User: The target is a CsbD-like domain-containing protein from Pseudomonadota: MNWNIAKDHWKQFKGKVKARWDKLTDDELETVAGERDELVGCIQERYGVSRAAAEGQLVEFERKVSRVHH
The starting antibody Fv is: VH: QVQLQQWGAGLLKPSETLSLTCGVYGESLSDKLWSWVRQPPGKRLEWIGEIDSNGNPTYHPSLKSRVTISLDMSKNQFSLNLTSVTAADTAVYFCARFVVLPPNGEEPWGQGTLVTVSS VL: DIQMTQSPSFVSASVGDRVTITCRASQGIYRFLAWYQQKPGKAPKLVIYAASKLQSGVPSRFSGSGSGTEFTLTISSLQPEDFATYYCQHAYKGYSFGQGTKLEIK

Predicted starting complex, target first:
Amino acid sequence: MNWNIAKDHWKQFKGKVKARWDKLTDDELETVAGERDELVGCIQERYGVSRAAAEGQLVEFERKVSRVHH
Amino acid sequence: QVQLQQWGAGLLKPSETLSLTCGVYGESLSDKLWSWVRQPPGKRLEWIGEIDSNGNPTYHPSLKSRVTISLDMSKNQFSLNLTSVTAADTAVYFCARFVVLPPNGEEPWGQGTLVTVSS
Amino acid sequence: DIQMTQSPSFVSASVGDRVTITCRASQGIYRFLAWYQQKPGKAPKLVIYAASKLQSGVPSRFSGSGSGTEFTLTISSLQPEDFATYYCQHAYKGYSFGQGTKLEIK
Repeated sequence: MNWNIAKDHWKQFKGKVKARWDKLTDDELETVAGERDELVGCIQERYGVSRAAAEGQLVEFERKVSRVHH
Repeated sequence: QVQLQQWGAGLLKPSETLSLTCGVYGESLSDKLWSWVRQPPGKRLEWIGEIDSNGNPTYHPSLKSRVTISLDMSKNQFSLNLTSVTAADTAVYFCARFVVLPPNGEEPWGQGTLVTVSS
Repeated sequence: DIQMTQSPSFVSASVGDRVTITCRASQGIYRFLAWYQQKPGKAPKLVIYAASKLQSGVPSRFSGSGSGTEFTLTISSLQPEDFATYYCQHAYKGYSFGQGTKLEIK
């Protein structure tokens, strides 16, 4: 997955993020604005998980999205 | 309103084990990270570690070999054990739930426990 | 490990003064920065989270700014209850605190 492309098309991409992590608010998604590390922080806060656990979830999401966009 | 109350022995001899408990009132432990922090006299706050509601801890690397944080869901409590204490472990110890990013609006802290390790 | 350095370490000021405290991170931490107020014998109290967001119940004379490596806390008009020690804290990869800034009455 290419986060530079996700950043450039964030309005469209954030819908996939919201579908995976539905506890994230619209304000949080706007603040993330396609920044991978910001998204990790939001996942941590809303799901009450360590950074390592949030990273693991994001790696799995990135893999699934990459398969769809090939 | 969320409140954290902490208890445990405050006077230790070198080589003993520090043991503190934090009770959480007004909310469940679920879906949150619960932390221990300490403050040596006149010095900055130091994060010790945290535990998630599944019982998975993360510790500061400098303390990892001596620290255990545990969770008791039935009592809505979490605890700190620090083994082999020395005078360098003298501090006020706090339990807390930190805010990482845009929060729920609350960051509760315990009242603090002064732990003195006498030589 | 991400080190947090505050400046100044000490401020002597009068009621009504404007005070600015700076915090520098040893590497980029985005907006994962909080400011705390601590009075003697008390637990720290969160003032600012996410670098610039005012915590509920904190007076609007407090404000925060910055991202990346440089951050500031500003008190626009000091009140008697604002004399305390202030700490910055990152929450990016683990947690660490600055050394503190003691704000005393002149």
How does it sit?

Model: Every structure and outcome here comes from computation, and none from a binding measurement. H: and L: mark the heavy and light chains, each numbered sequentially, and target residues have no prefix.

The Fv lies along the target's helix around Asp37 to Glu45 and the loop after it. L:Tyr30 and L:Tyr92 hydrogen-bond to Asp37, L:Arg31 forms a salt bridge with Glu38, and L:Phe32 rests on Glu38 and Gly41. L:Tyr92 and L:Lys93 lean on Arg51. In CDR-H3, H:Val100 and H:Leu101 make backbone hydrogen bonds to Glu45, while H:Leu33 covers Gly48 and Val49.

User: What comes of L:phenylalanine 32 to glutamate with L:tyrosine 92 to tryptophan?

Model: Those rings contact Glu38 and Gly41, and Asp37 and Arg51, respectively. The pair is predicted to be harmful, and no reliable pose emerges. Glutamate may repel Glu38, and tryptophan lacks tyrosine's hydroxyl, but their effects cannot be separated.

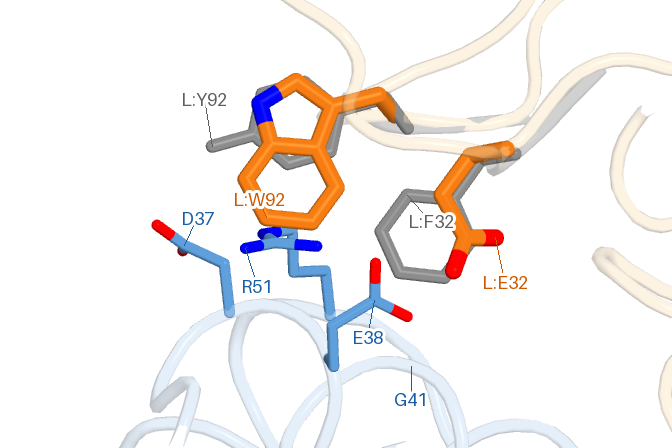
L:Phe32 to glutamate and L:Tyr92 to tryptophan are overlaid on the earlier pose near Asp37, Glu38, Gly41 and Arg51, with old side chains gray, new ones orange and target residues blue. These views use one predicted model apiece and draw its polar contacts as dashes; a bond that most other predictions lack is treated as absent in the text.

User: And H:aspartate 52 to isoleucine with H:valine 100 to leucine?

Model: H:Asp52 grazes Gly48, and H:Val100 bonds to Glu45 through its backbone. This variant is predicted to be harmful. Its placement is uncertain, so either the lost polar group or the longer side chain could be responsible.

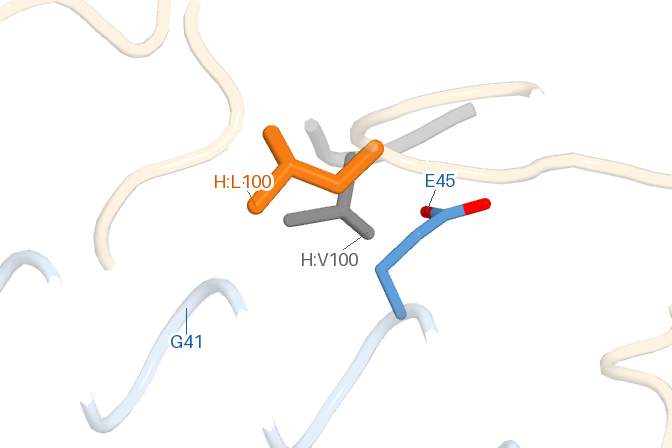
H:Val100 to leucine is overlaid on the earlier pose beside Gly41 and Glu45.

User: What about H:aspartate 31 to asparagine?

Model: The aspartate, in CDR-H1, brushes Lys23, Tyr47 and Gly48. The edit is predicted to be harmful and leaves no dependable pose. Asparagine keeps the shape but removes the charge, so attraction to Lys23 may matter.

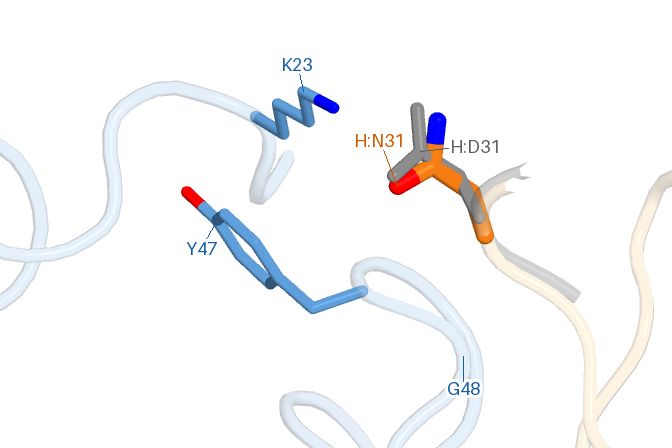
H:Asp31 to asparagine appears with Lys23, Tyr47 and Gly48.

User: How does H:proline 102 to methionine fare?

Model: This CDR-H3 proline only skims Glu45 and Arg46. Replacing it is predicted to be helpful, and the variant becomes the incumbent, the best design so far. Methionine packs against Glu28, Cys42, Glu45 and Arg46 and makes a backbone hydrogen bond to Glu45, though L:Tyr92 slips off Arg51. Its flexible side chain probably fills unused space, and its backbone offers an NH that proline lacks.

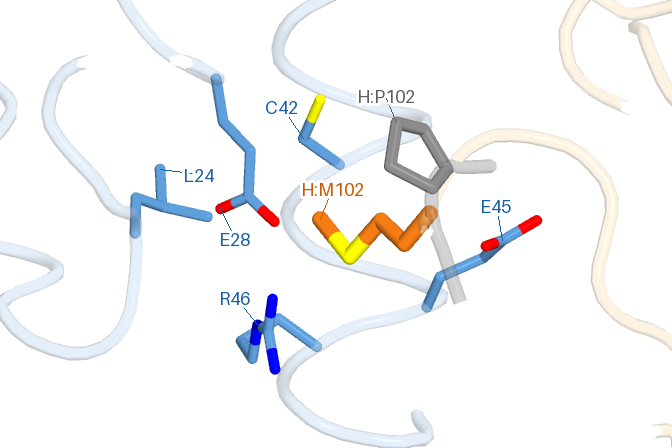
H:Pro102 to methionine is shown among Leu24, Glu28, Cys42, Glu45 and Arg46.

User: And H:valine 99 to proline?

Model: The valine has only a glancing contact with Glu45. Proline is predicted to be helpful and joins H:Met102 in the incumbent. It nestles against Glu45, while H:Leu33 gains contact with Gln44. The ring may steady CDR-H3 in a suitable shape.

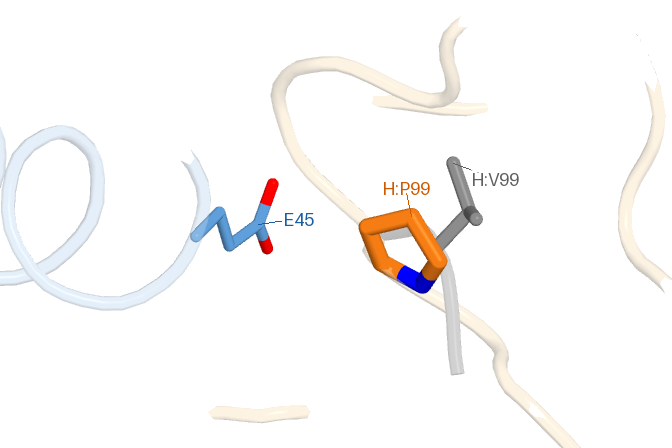
H:Val99 to proline is shown beside Glu45.

User: Suppose we combine H:proline 99 to arginine with L:lysine 93 to glycine?

Model: The proline rests on Glu45 and the lysine on Arg51. The combination is predicted to be harmful. H:Arg99 lands near the like-charged Arg46, and L:Gly93 scarcely reaches Arg51. Repulsion and lost packing are both plausible causes.

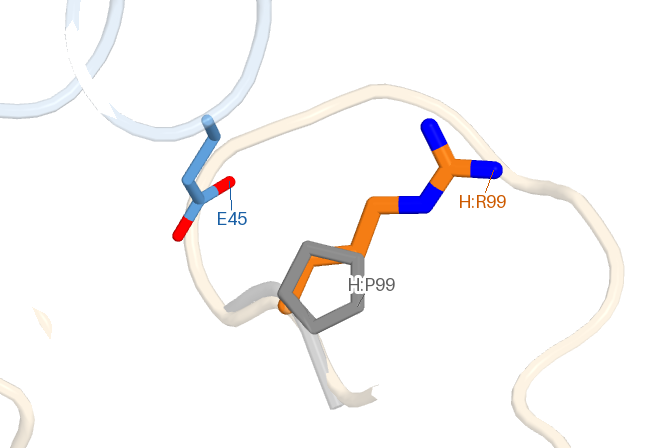
H:Pro99 to arginine is drawn with Glu45.

User: What does H:asparagine 54 to arginine do?

Model: This CDR-H2 asparagine has no lasting target contact. The edit is predicted to be harmless, with no real gain, so the incumbent stays. Arginine finds no partner either, which likely explains the tolerance, and H:Leu33 leaves Gln44 at no evident cost.

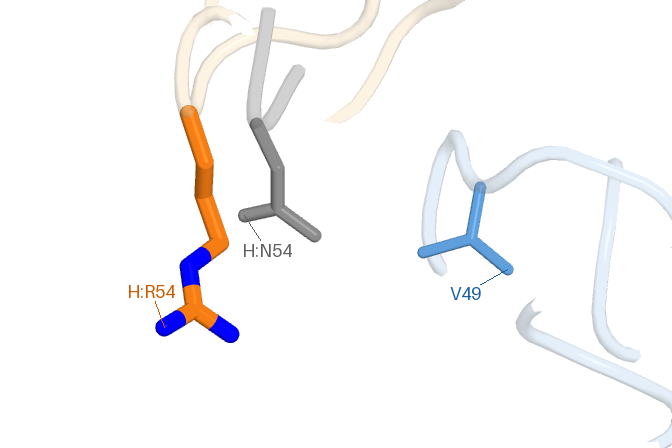
H:Asn54 to arginine is drawn with Val49.

User: How about H:valine 100 to tyrosine?

Model: The valine's backbone bonds to Glu45. Tyrosine is predicted to be very harmful. It keeps that bond, packs on Gln44 and Glu45 and hydrogen-bonds to Gln44, while H:Met102 and H:Asn104 gain bonds to Arg46. However, H:Leu101 shifts from Gly41 to Glu38, H:Pro99 leaves Glu45, and H:Leu33 leaves Gln44. The contacts alone don't explain so large a drop, but a bulkier residue may distort the loop's fit.

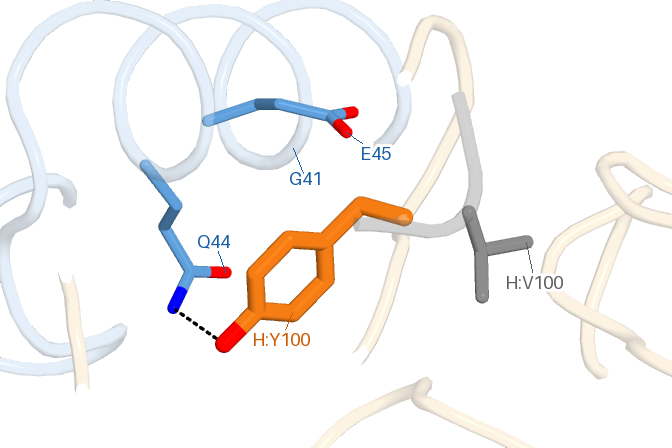
H:Val100 to tyrosine appears with Gly41, Gln44 and Glu45.

User: What happens with L:arginine 31 to glutamate?

Model: In the incumbent, this CDR-L1 arginine lies against the target's Thr31 and Glu38, forming a salt bridge with the latter. Reversing its charge is predicted to be strongly harmful. No credible pose remains, plausibly because an attraction becomes a repulsion.

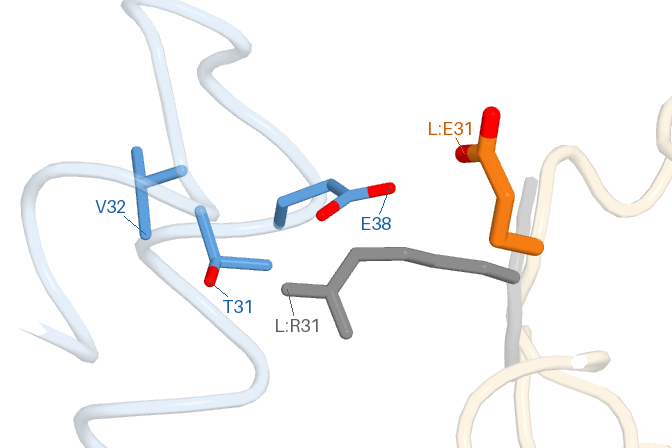
L:Arg31 to glutamate is overlaid on the earlier pose near the target's Thr31, Val32 and Glu38.

User: And L:arginine 31 to glycine?

Model: This removes the side chain that reaches Thr31 and Glu38, and it too is predicted to be very harmful. Glycine hardly meets Glu38, and L:Tyr30 stops packing there, although L:Tyr92 regains Arg51. Losing the arginine seems costly even without repulsion.

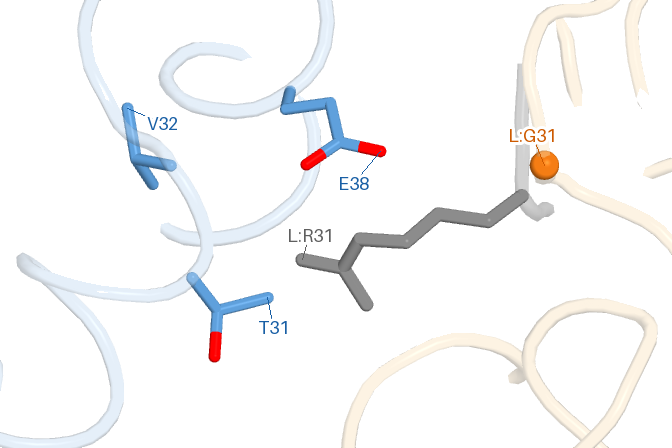
L:Arg31 to glycine is shown with the target's Thr31, Val32 and Glu38.

User: What of L:arginine 31 to asparagine?

Model: The same packing and salt bridge are at stake. Asparagine is predicted to be severely harmful, with no trustworthy pose. It can donate hydrogen bonds, but presumably lacks the reach and charge to hold Glu38.

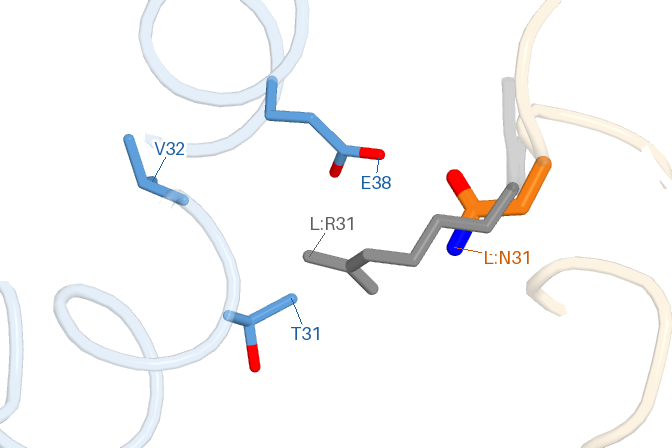
L:Arg31 to asparagine is drawn near the target's Thr31, Val32 and Glu38.

User: Next door, what about L:tyrosine 30 to threonine?

Model: The tyrosine hydrogen-bonds to Asp37 and packs against it and Glu38. The swap is predicted to be harmless, roughly matching the incumbent without replacing it. Threonine only grazes Asp37. Meanwhile H:Val100 gains Gln44, H:Leu101 trades Cys42 for Glu38, and H:Asn104 bonds to the Glu45 backbone, as H:Leu33 and H:Pro99 lose Gln44 and Glu45, respectively. This resettling may offset the missing ring.

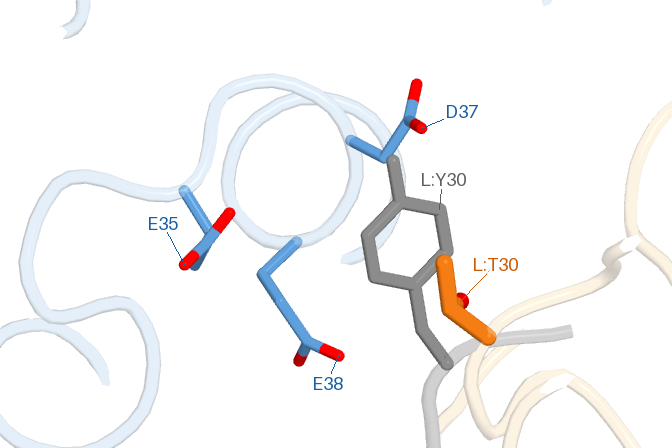
L:Tyr30 to threonine appears with Glu35, Asp37 and Glu38.

User: And L:arginine 31 to serine?

Model: Again the old residue contacts Thr31 and pairs with Glu38. The edit is predicted to be highly harmful. Serine makes only faint contact with Glu38, and L:Tyr30 loses its bond to Asp37. A short, neutral side chain apparently cannot replace the salt bridge.

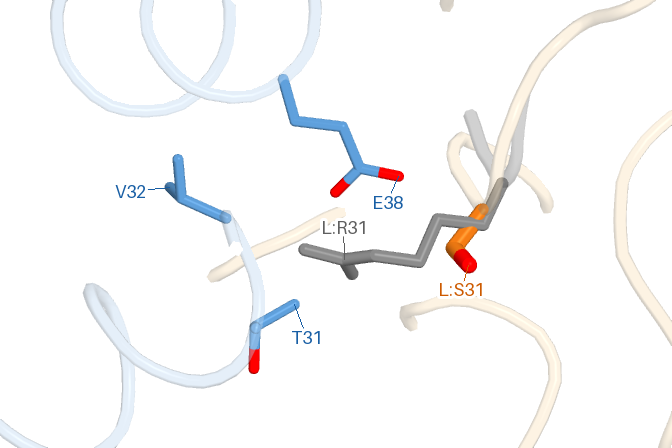
L:Arg31 to serine is shown near the target's Thr31, Val32 and Glu38.

User: What if H:serine 53 to glycine accompanies L:arginine 31 to glutamate?

Model: The serine hydrogen-bonds to the Gly48 backbone through both its hydroxyl and its own backbone, and the arginine holds Glu38. Together the edits are predicted to be very harmful, leaving the pose unresolved. The glutamate is similarly damaging alone, so this says little about the glycine.

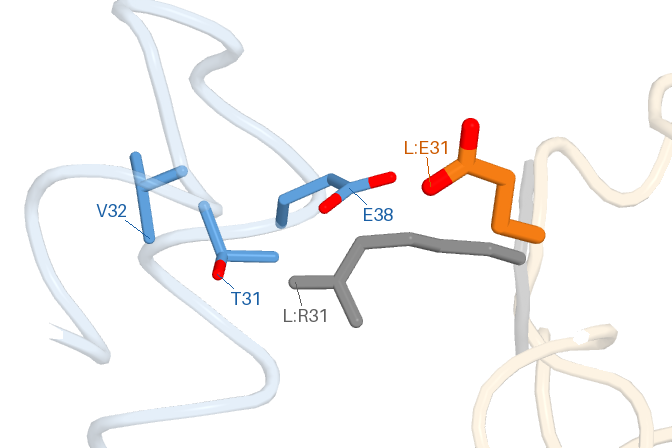
L:Arg31 to glutamate is overlaid on the earlier pose with the target's Thr31, Val32 and Glu38.

User: How do H:leucine 33 to tyrosine and L:arginine 31 to tyrosine do together?

Model: The leucine covers Gln44, Gly48 and Val49, and the arginine meets Thr31 and Glu38. This variant is predicted to be strongly harmful and has no convincing pose. Losing the salt bridge could suffice, so crowding by H:Tyr33 remains only a possibility.

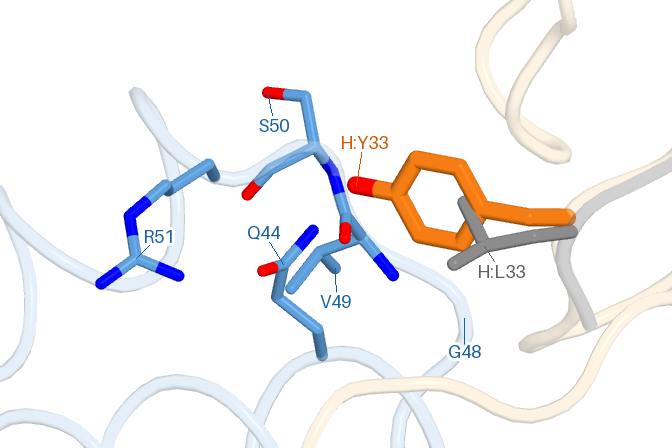
H:Leu33 to tyrosine is overlaid on the earlier pose near Gln44, Gly48, Val49, Ser50 and Arg51.

User: And H:proline 103 to lysine with L:tyrosine 95 to arginine?

Model: Neither old residue, in CDR-H3 and CDR-L3, touches the target consistently. The pair is predicted to be very helpful and enters the incumbent. H:Lys103 makes a backbone hydrogen bond to Arg46, while L:Arg95 finds no steady partner. H:Asp52 gains a bond to Ser50, and H:Val100 settles onto Gly41 and Gln44. H:Asp31 loses a backbone bond to Gly48, H:Leu33 leaves Gln44, and H:Pro99 leaves Glu45. A freer loop backbone may help, as may positive charge near an acidic surface, but neither edit can be credited alone.

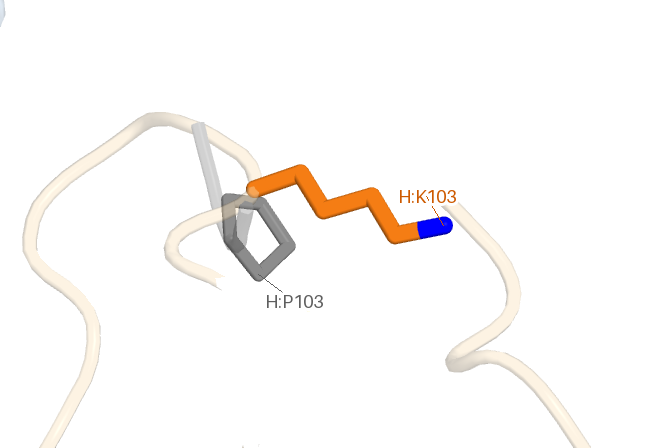
H:Pro103 to lysine is shown with no target residue close enough to draw.

User: What about H:threonine 58 to serine?

Model: This CDR-H2 threonine lightly touches Ser50. Trimming it is predicted to be harmless, and the incumbent is retained. Serine keeps the light contact, suggesting the methyl group matters little, though H:Asn104 loses a hydrogen bond to Glu45.

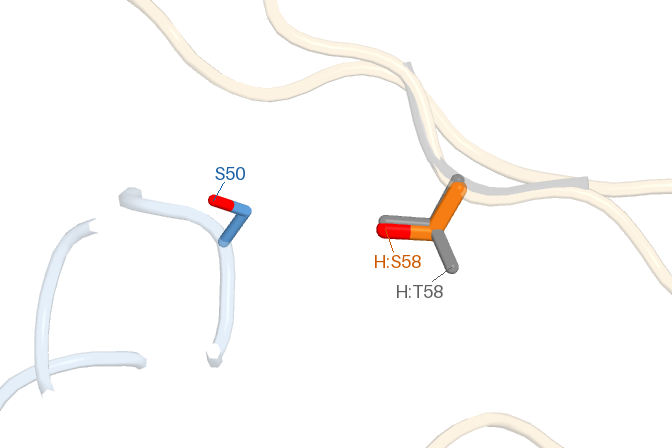
H:Thr58 to serine is drawn beside Ser50.

User: And H:leucine 33 to threonine with L:tyrosine 92 to glutamate?

Model: The leucine sits on Gly48 and Val49, while the tyrosine bonds to Asp37 and packs against it and Arg51. The pair is predicted to be severely harmful. L:Glu92 forms a salt bridge with Arg51, but H:Thr33 merely brushes Gly48, L:Tyr30 loses its Asp37 bond, and L:Phe32 lifts off Asp37 and Glu38. The new bridge probably cannot repay those losses, though each edit's share is unknown.

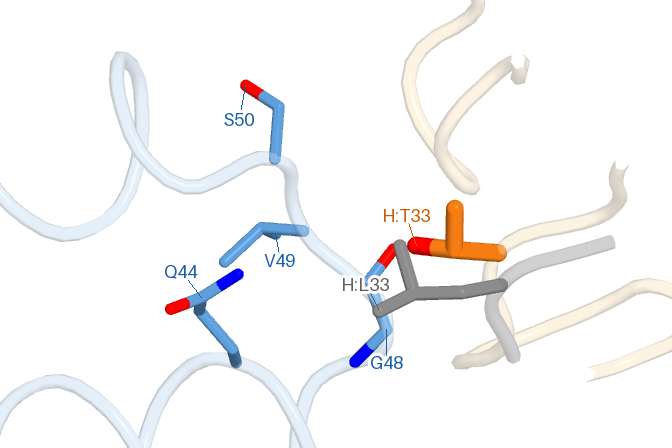
H:Leu33 to threonine appears with Gln44, Gly48, Val49 and Ser50.

User: Which design comes out best overall?

Model: The one carrying H:Pro99, H:Met102, H:Lys103 and L:Arg95. It is predicted to be far better than the start, with a confidently modelled interface.

Its sequence is: VH: QVQLQQWGAGLLKPSETLSLTCGVYGESLSDKLWSWVRQPPGKRLEWIGEIDSNGNPTYHPSLKSRVTISLDMSKNQFSLNLTSVTAADTAVYFCARFPVLMKNGEEPWGQGTLVTVSS VL: DIQMTQSPSFVSASVGDRVTITCRASQGIYRFLAWYQQKPGKAPKLVIYAASKLQSGVPSRFSGSGSGTEFTLTISSLQPEDFATYYCQHAYKGRSFGQGTKLEIK

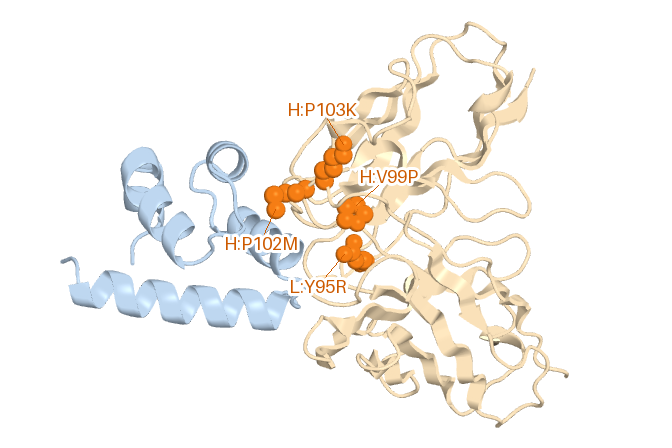
The final complex shows the target in pale blue, the binder in pale orange and the side chains that differ from the start as orange spheres.

User: So what does this target want from a binder?

Model: The predictions favor a long, positive side chain facing Glu38, supplied by L:Arg31, and a CDR-H3 whose backbone bonds to Glu45 and Arg46. Within that loop they favor proline at H:99, compact valine at H:100 and methionine at H:102, reaching Glu28 and Cys42. H:Lys103 and L:Arg95 are supported as a pair. An acidic H:Asp31 suits Lys23, with which it forms a salt bridge in the final model.

L:Phe32 and L:Tyr92 provide aromatic packing around Asp37, L:Lys93 rests on Arg51, H:Leu33 covers Gly48 and Val49, and H:Asp52 and H:Ser53 hydrogen-bond to that same target loop. These look worth keeping, though none is edited alone. L:30, H:54 and H:58 each tolerate the one substitution tried.

The predictions argue against neutral or acidic residues at L:31, removing the charge at H:31, a bulky ring at H:100 and, more tentatively, a positive side chain at H:99 near Arg46. An added hydrogen bond or salt bridge is not favored when it comes at the expense of the surrounding fit.